The target is a plasmid stabilization system protein from Cyanobacteriota. Its site combines an exposed strand, neighbouring helices bearing hydrophobic and basic side chains, and an acidic loop.

Target sequence: MEVVWSSGFKRSFRKITKKTPQLKNQIVNVLRLLTDDPFTPSLKSHKLGGNLAGLWSCSVTYDCRIIFNFSEDEELLEMVILLIDIGSHDEVY

Starting minibinder, 89 residues: QYYLFWVLDDDGDEDLLVNFPGGETFEVEAPESQKNTKKILKILKKEYKKSGKKSKSLKKQIKKYRKELKKIRKVHKKRVKEIVEKLLQ

A model of the two together, with the target as the first chain:
């Protein structure tokens, strides 16, 4: 399943990797796992509730999460993983 | 050990993001053929909705341009892969 970056995710990625360069490789590895299987156990992928109902979260580190959604690309009629945001627990809730 | 990701720009066009092993990123803008095909699809989808989704001719044209867009995206991604792989030699 293809992984697509939203512009918001791209901005958050640049911000967090500038602040904490060590996360770069960990994030890219998580994106690889999402492409292969978003339910890989180490990702701890789960649905969100409340204001974020319908979205998903997976773990990069204890404090760093990626918010994503399963979306159909209407132009191509293919399912994609749309990356919405990345950050600490407090920043993405 | 490079990675390619599709990235949506503010206009809804899809650029390619290249992530190099050192963590640097580089964006390759969508080619004009990709942008033009998306514009045509937008127009055709608008007209199809105006017809109440009943025009067989518009539906057939939409399907044709969707196939063309898939082909353009594949060729563009392949060219970017080839360029990146030469740079990393």
């Amino acid at each position: 399943m293809e992984v697509v970056w939203s512009s918001g995710f791209k901005r958050s990625f640049r911000k967090i990797t500038k602040k904490t360069p060590q996360l770069k490789n960990q994030i890219v590895n998580v994106l690889r796992l999402l492409t292969d299987d978003p339910f890989t156990p180490s990702l701890k992928s789960h649905k969100l509730g409340g204001n974020l109902a319908g979205l998903w979260s997976c773990s990069v580190t204890y404090d760093c999460r990626i918010i994503f959604n399963f979306s159909e690309d209407e132009e191509l009629l293919e399912m994609v993983i749309l990356l919405i945001d990345i950050g600490s627990h407090d920043e993405v809730y | 050990q490079y990675y390619l990701f599709w990235v949506l720009d503010d206009d809804g066009d899809e650029d390619l993001l290249v992530n190099f092993p050192g963590g640097e990123t580089f964006e390759v803008e969508a080619p004009e053929s990709q942008k033009n095909t998306k514009k045509i699809l937008k127009i055709l989808k608008k007209e199809y909705k105006k017809s109440g989704k009943k025009s067989k001719s518009l539906k057939k044209q939409i399907k044709k341009y969707r196939k063309e867009l898939k082909k353009i995206r594949k060729v563009h991604k392949k060219r970017v892969k080839e360029i990146v792989e030469k740079l990393l030699q």

All structures and binding outcomes here are computed predictions, not measurements. The binder's first strand pairs with the target's strand, while its two helices meet the acidic loop. Each variant is compared with the parent, the best design so far, and its changes carry forward only where stated. Residues belong to the binder unless marked as the target's.

## Variant 1

Lys38 and Leu41, in the first helix, rest against target Glu75. Does K38E/L41Y impair binding?

Result: Yes, predicted binding is impaired. The binder cannot be placed reliably, so its new contacts are unknown. Glu38 may be repelled by the acidic loop.

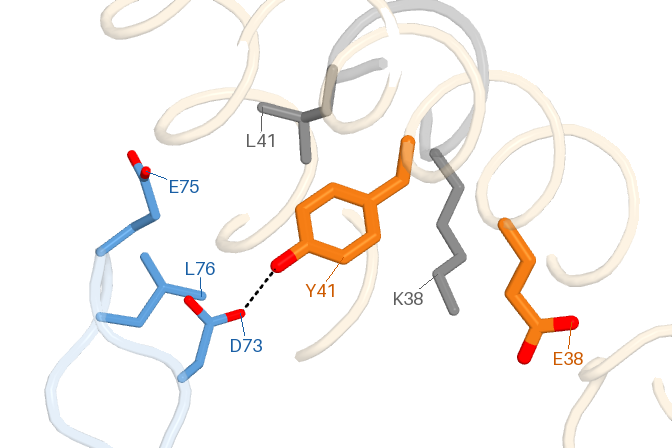
K38E/L41Y near target Asp73, Glu75 and Leu76, with old side chains gray, new ones orange and target residues blue. Each close-up shows one of several predicted models, with close polar atoms joined by dashes; a bond that most other predictions lack is treated as absent in the text.

## Variant 2

In the sheet, Phe5 contacts target Val3, Trp5 and Leu31, and Glu27 pairs with target Lys10 and Arg14. On the helices, Lys45 grazes the acidic loop and Lys70 pairs with target Glu78. Is binding worse or better with F5Y/E27P/K45R/K70M?

Result: Far worse, as modelled, with no dependable pose. Two salt-bridging charges disappear, and proline may distort the third strand.

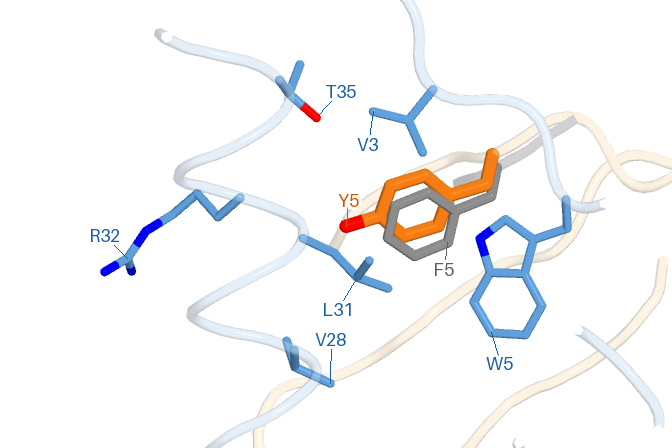
F5Y near target Val3, Trp5 and Leu31.

## Variant 3

In the third strand, Gly23 brushes target Lys24, and Glu27 bridges target Lys10 and Arg14. Would you expect G23P/E27D to help the binder engage?

Result: No, predicted engagement seems unaffected. Pro23 remains peripheral and Asp27 keeps both salt bridges, suggesting that charge matters more than length at 27.

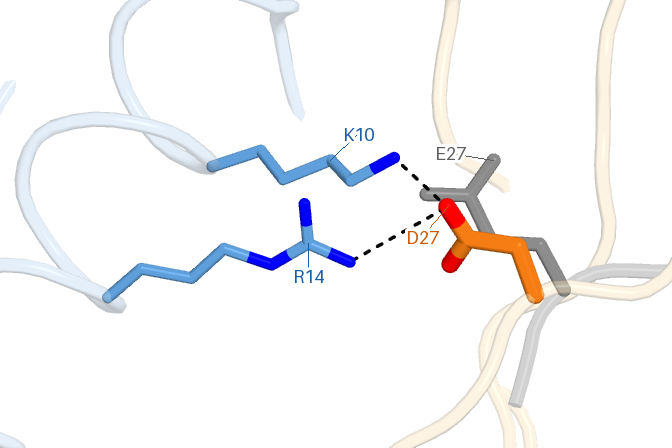
E27D beside target Lys10 and Arg14.

## Variant 4

Phe5 lies on target Val3, Trp5 and Leu31, second-strand Asn19 just reaches target Val28, and first-helix Lys42 has no stable partner. Might F5W/N19F/K42R bind more poorly?

Result: No; it is predicted to bind far better, and becomes the parent. Trp5 adds target Val28, Phe19 settles against target Phe13, Lys24 and Val28, and Arg42 grazes target Glu75. Fuller coverage of the hydrophobic patch probably explains the gain.

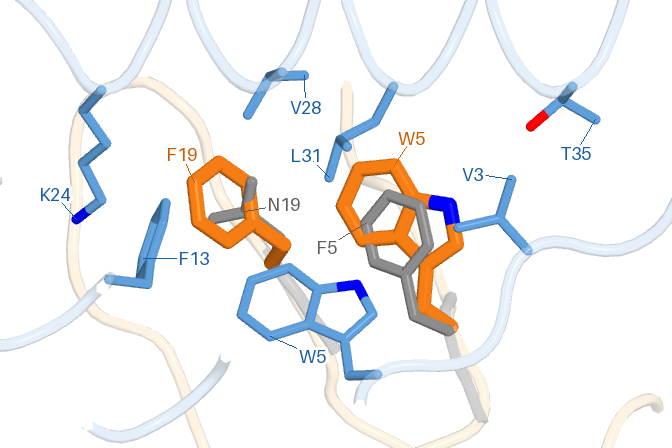
F5W/N19F among target Trp5, Phe13, Lys24 and Val28.

## Variant 5

Loop residue Asp10 skims target Ser7 and Arg11. Lys38, Leu69 and Arg73 together cover target Glu75 and Leu76, and Arg73 pairs with target Glu2. Would D10E/K38E/L69I/R73K be worth keeping?

Result: No, computed binding declines. None of the new residues holds a lasting contact, which likely loosens the helices' grip on the acidic loop.

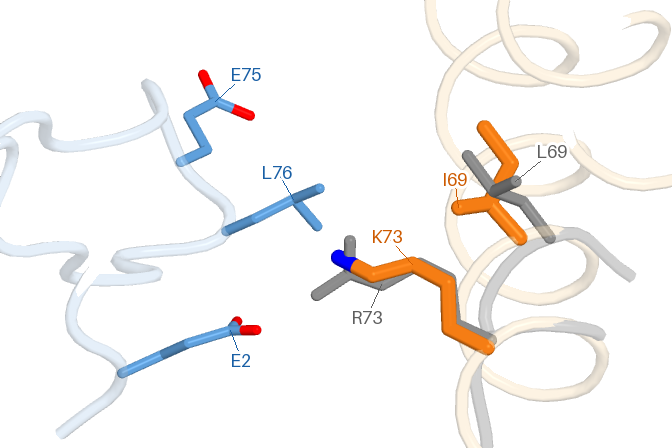
L69I/R73K near target Glu2, Glu75 and Leu76.

## Variant 6

Asp10 is peripheral and Phe20 lacks a partner, while Glu27 pairs with target Lys10 and Arg14, and Lys70 with target Glu78. Does D10N/F20Y/E27W/K70H impair binding?

Result: Yes, severely, in the prediction. Trp27 lies against target Trp5, Lys10 and Arg14, and His70 hydrogen-bonds to the backbone of target Leu76. These contacts apparently cannot replace the lost salt bridges.

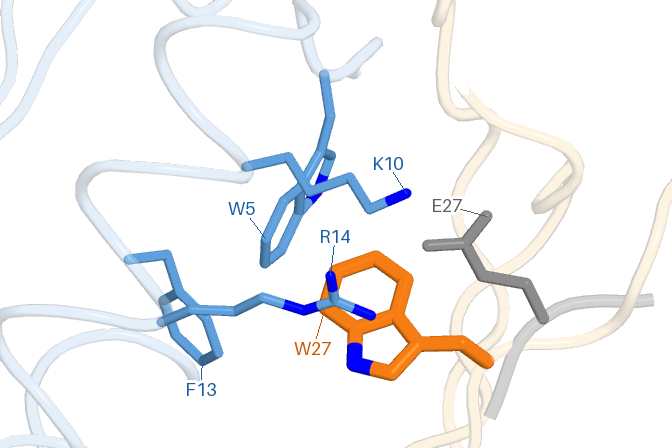
E27W near target Trp5, Lys10 and Arg14.

## Variant 7

Val7 contacts target Trp5 and Lys10, Asp9 has no stable partner, and Arg42 grazes target Glu75. Second-helix Arg66 hydrogen-bonds to the backbone of target Glu74 and Glu75. Is binding worse or better with V7I/D9V/R42K/R66K?

Result: Predicted binding is far worse. No trustworthy pose emerges to explain it, though lysine may be unable to reproduce arginine's spread of hydrogen bonds.

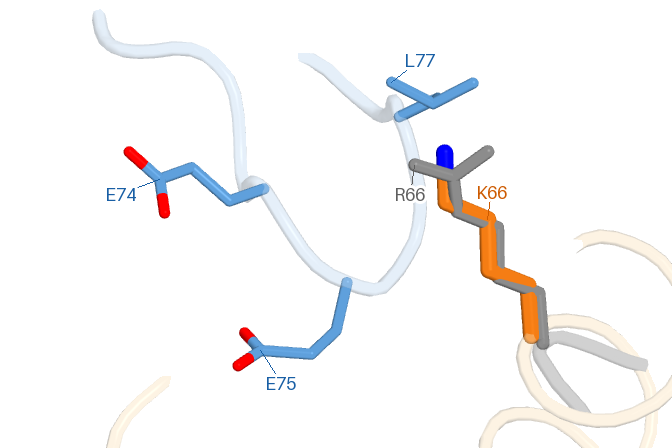
R66K, overlaid on the parent's pose, near target Glu74, Glu75 and Leu77.

## Variant 8

Third-strand Thr25 makes no lasting contact, and Lys45 hydrogen-bonds to the backbone of target Glu74. Would you expect T25E/K45R to help?

Result: Yes, it is predicted to help, and both changes carry forward. Glu25 forms a salt bridge with target Lys24, and Arg45 with target Glu74. Each complements the local charge, so either could contribute.

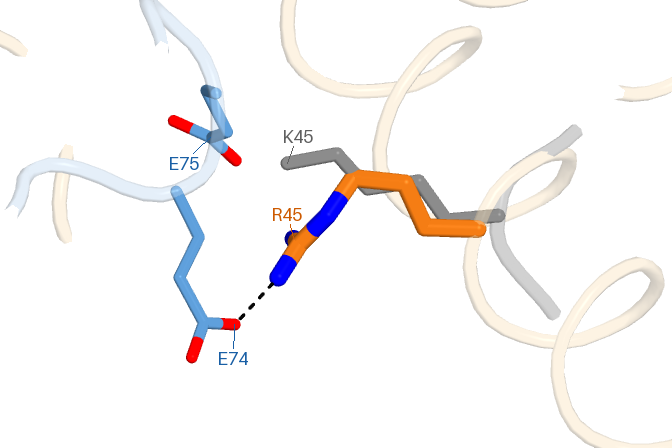
K45R beside target Glu74 and Glu75.

## Variant 9

Leu17 rests on target Trp5 and Leu41 on target Glu75; Glu25 and Lys70 pair with target Lys24 and Glu78, respectively. Might L17H/E25R/L41A/K70D bind more poorly?

Result: Yes, much poorer binding is expected. His17 only brushes target Lys10, and Ala41 and Asp70 lose contact. Arg25 sits near target Lys10 and Arg14, probably adding repulsion to the lost packing.

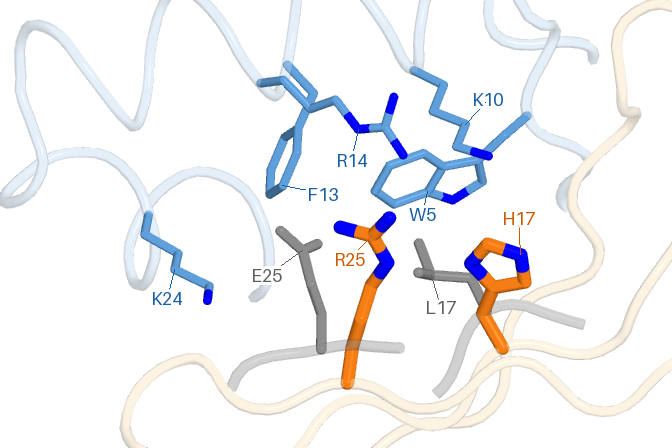
L17H/E25R near target Trp5, Lys10, Arg14 and Lys24.

## Variant 10

Leu8 touches target Val4 and pairs through its backbone with target Trp5 and Ser7. Leu69 contacts target Leu76, while Phe26 and Ile43 lack target partners. Would L8E/F26A/I43K/L69Y be worth keeping?

Result: Yes, modelled binding improves, making this the parent. Glu8 retains the strand pairing, Tyr69 spans target Glu75 and Leu76, and binder Trp5 gains a hydrogen bond to target Thr35. Broader loop coverage may help, though no change is isolated.

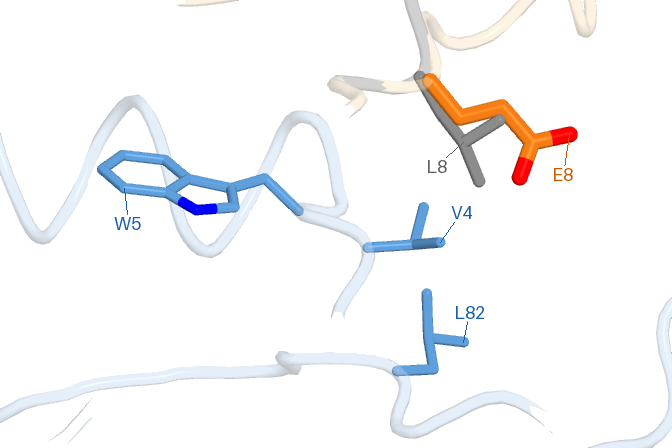
L8E near target Val4, Trp5 and Leu82.

## Variant 11

Trp5 covers the hydrophobic patch, Arg42 pairs with target Glu75, and Arg66 holds the acidic loop's backbone. Does W5Q/R42K/R66N impair binding?

Result: Yes, predicted binding is greatly impaired. Gln5 loses target Leu31, Lys42 loses the salt bridge, and Asn66 bonds to the backbone of target Glu75 and Leu76. Strand pairing with target Trp5 also disappears, perhaps because the aromatic ring supports it.

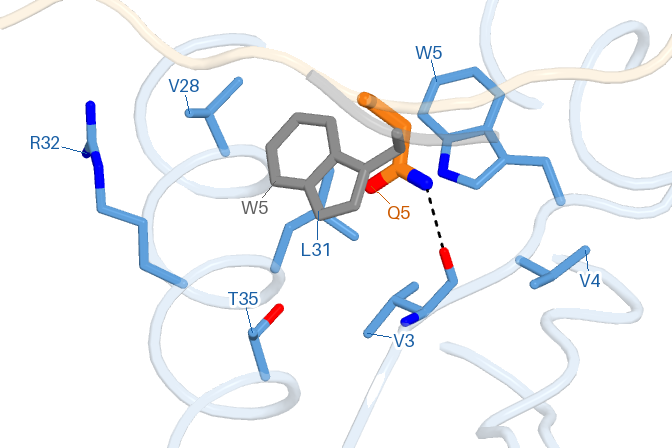
W5Q near target Val3, Trp5, Leu31 and Thr35.

## Variant 12

Glu25 bridges target Arg14 and Lys24. Arg66 and Lys70 bond to the acidic loop's backbone, and Lys70 also pairs with target Glu78. Is binding worse or better with E25D/R66L/K70I?

Result: Far worse, as computed. Asp25 keeps only target Arg14, Leu66 leans on target Leu76, and Ile70 disengages. Hydrocarbon side chains cannot donate hydrogen bonds, a likely handicap here.

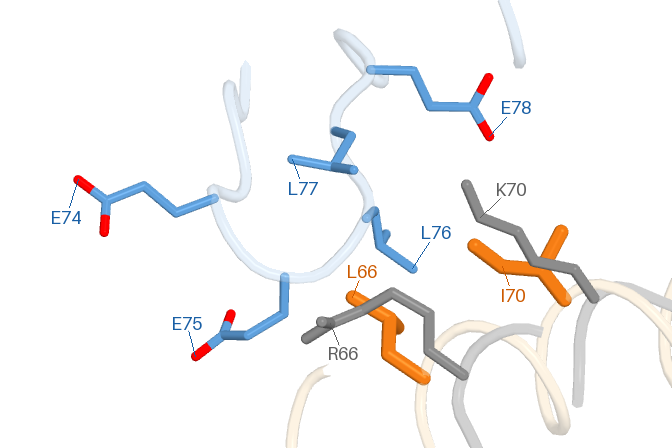
R66L/K70I along target Glu74 to Glu78.

## Variant 13

Arg45 forms salt bridges with target Glu74 and Glu75, whose backbone Arg66 holds. Would you expect R45M/R66M to help?

Result: No, it is expected to hinder engagement. Met45 merely skims those glutamates, and Met66 retains only target Leu77. Length without charge or hydrogen-bond donors seems insufficient.

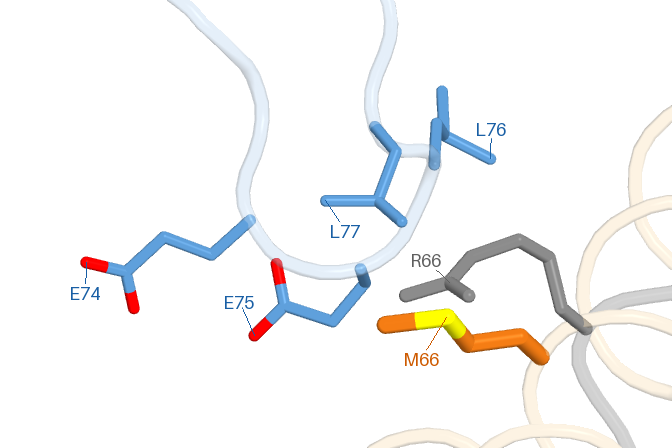
R66M along target Glu74 to Leu77.

## Variant 14

Glu8 pairs with the target's strand, and Leu17 touches target Trp5. Glu25 bridges target Arg14 and Lys24, while Arg73 pairs with target Glu2. Might E8W/L17N/E25Q/R73H bind more poorly?

Result: Yes, poorer binding is expected. Trp8 gains packing against target Val4, Asp73, Val80 and Leu82, but weaker contact at Asn17 and lost salt bridges at Gln25 and His73 apparently outweigh it.

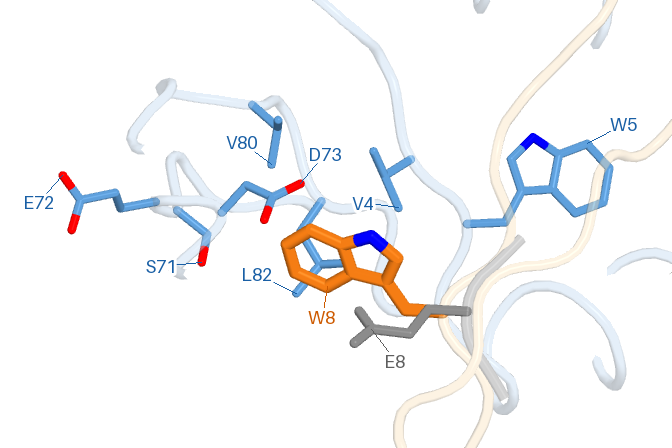
E8W near target Val4, Asp73, Val80 and Leu82.

## Variant 15

Trp5 hydrogen-bonds to target Thr35, Glu25 pairs with target Arg14 and Lys24, and Arg45 with target Glu74 and Glu75. Would W5F/E25T/R45K be worth keeping?

Result: No, predicted binding declines. Lys45 preserves its salt bridges, so the likelier causes are Phe5, which packs but lacks the hydrogen bond, and uncharged Thr25, which scarcely reaches target Lys24.

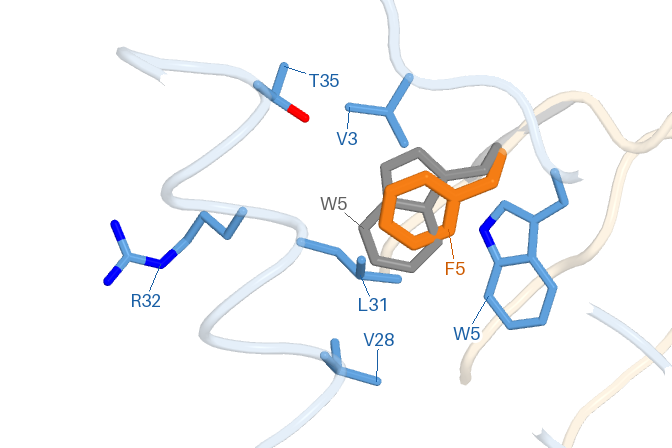
W5F near target Val3, Trp5, Leu31 and Thr35.

## Variant 16

Trp5 and Phe19 share the hydrophobic patch, and Glu8 makes backbone contacts. Does W5F/E8L/F19D impair binding?

Result: Yes, modelled binding is impaired. Leu8 regains target Val4, but Phe5 loses target Val3 and Thr35. Asp19 trades packing for a salt bridge with target Lys24, probably a poor exchange on this nonpolar surface.

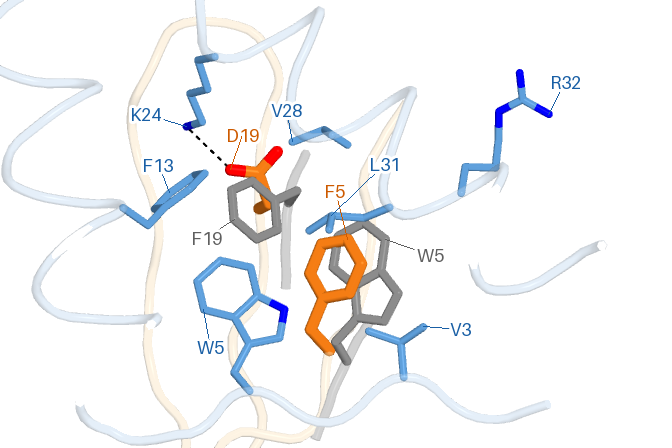
W5F/F19D near target Trp5, Phe13, Lys24 and Val28.

## Variant 17

Glu25 engages target Arg14 and Lys24, and Arg66 the backbone of target Glu74 and Glu75. Is binding worse or better with E25G/R66K?

Result: Far worse, by prediction. Gly25 has no stable contact, and Lys66 touches only target Leu77. Positive charge alone seems inadequate at 66, although losing Glu25 may matter as much.

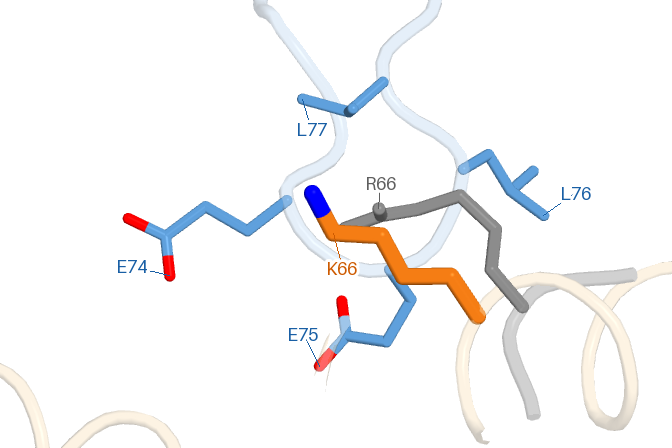
R66K along target Glu74 to Leu77.

## Variant 18

Glu8 pairs with the target's strand, Asp10 hydrogen-bonds to target Ser7, and Lys77 forms a salt bridge with target Glu2. Would you expect E8T/D10H/K77N to help?

Result: No, predicted engagement seems unaffected, and the parent stays. Thr8 preserves the backbone pairing, while His10 and Asn77 lose their contacts, suggesting those are dispensable.

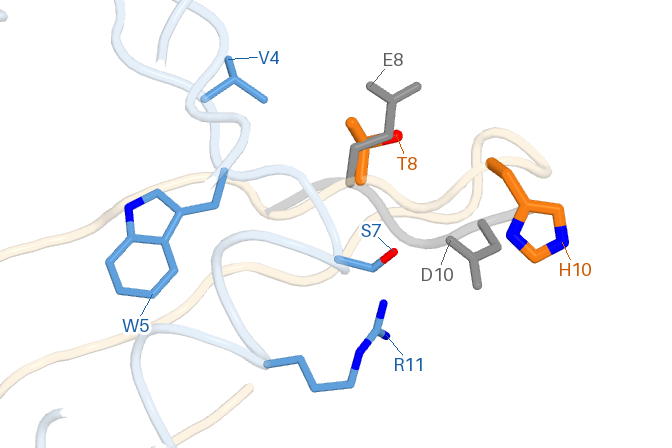
E8T/D10H near target Val4, Trp5, Ser7 and Arg11.

## What the predictions favor

The best design is Variant 10, which carries F5W/L8E/N19F/T25E/F26A/K42R/I43K/K45R/L69Y. It is predicted to bind far better than the starting design, with a confidently modelled interface.

Final sequence: QYYLWWVEDDDGDEDLLVFFPGGEEAEVEAPESQKNTKKILRKLRKEYKKSGKKSKSLKKQIKKYRKEYKKIRKVHKKRVKEIVEKLLQ

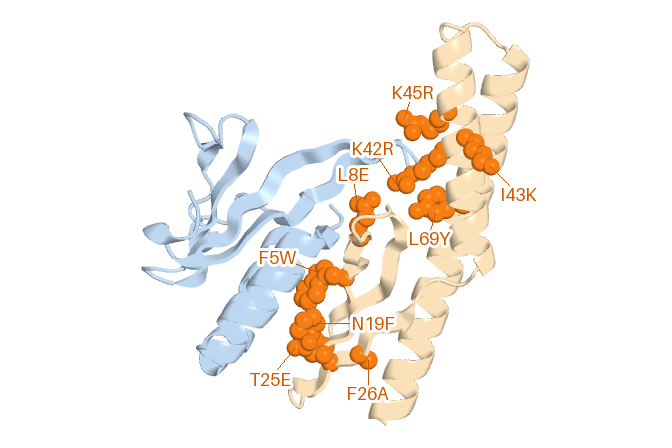
The final complex, with the target pale blue, the binder pale orange and changed side chains as orange spheres.

Because changes always come in groups, individual roles are inferred. In the sheet, the predictions favor backbone pairing with target Trp5 and Ser7, beside large nonpolar residues on the hydrophobic patch: tryptophan at 5, leucine at 17 and phenylalanine at 19. Position 8 can be polar. Glutamate at 25 and either acid at 27 suit target Lys10, Arg14 and Lys24.

Around the acidic loop, they favor arginine at 66 for backbone hydrogen bonds, basic residues at 38, 42, 45, 70 and 73, and packing from Leu41 and Tyr69. They argue against replacing Arg66, even with lysine, placing like charges opposite either charged region, and putting polar side chains at 5, 17 or 19.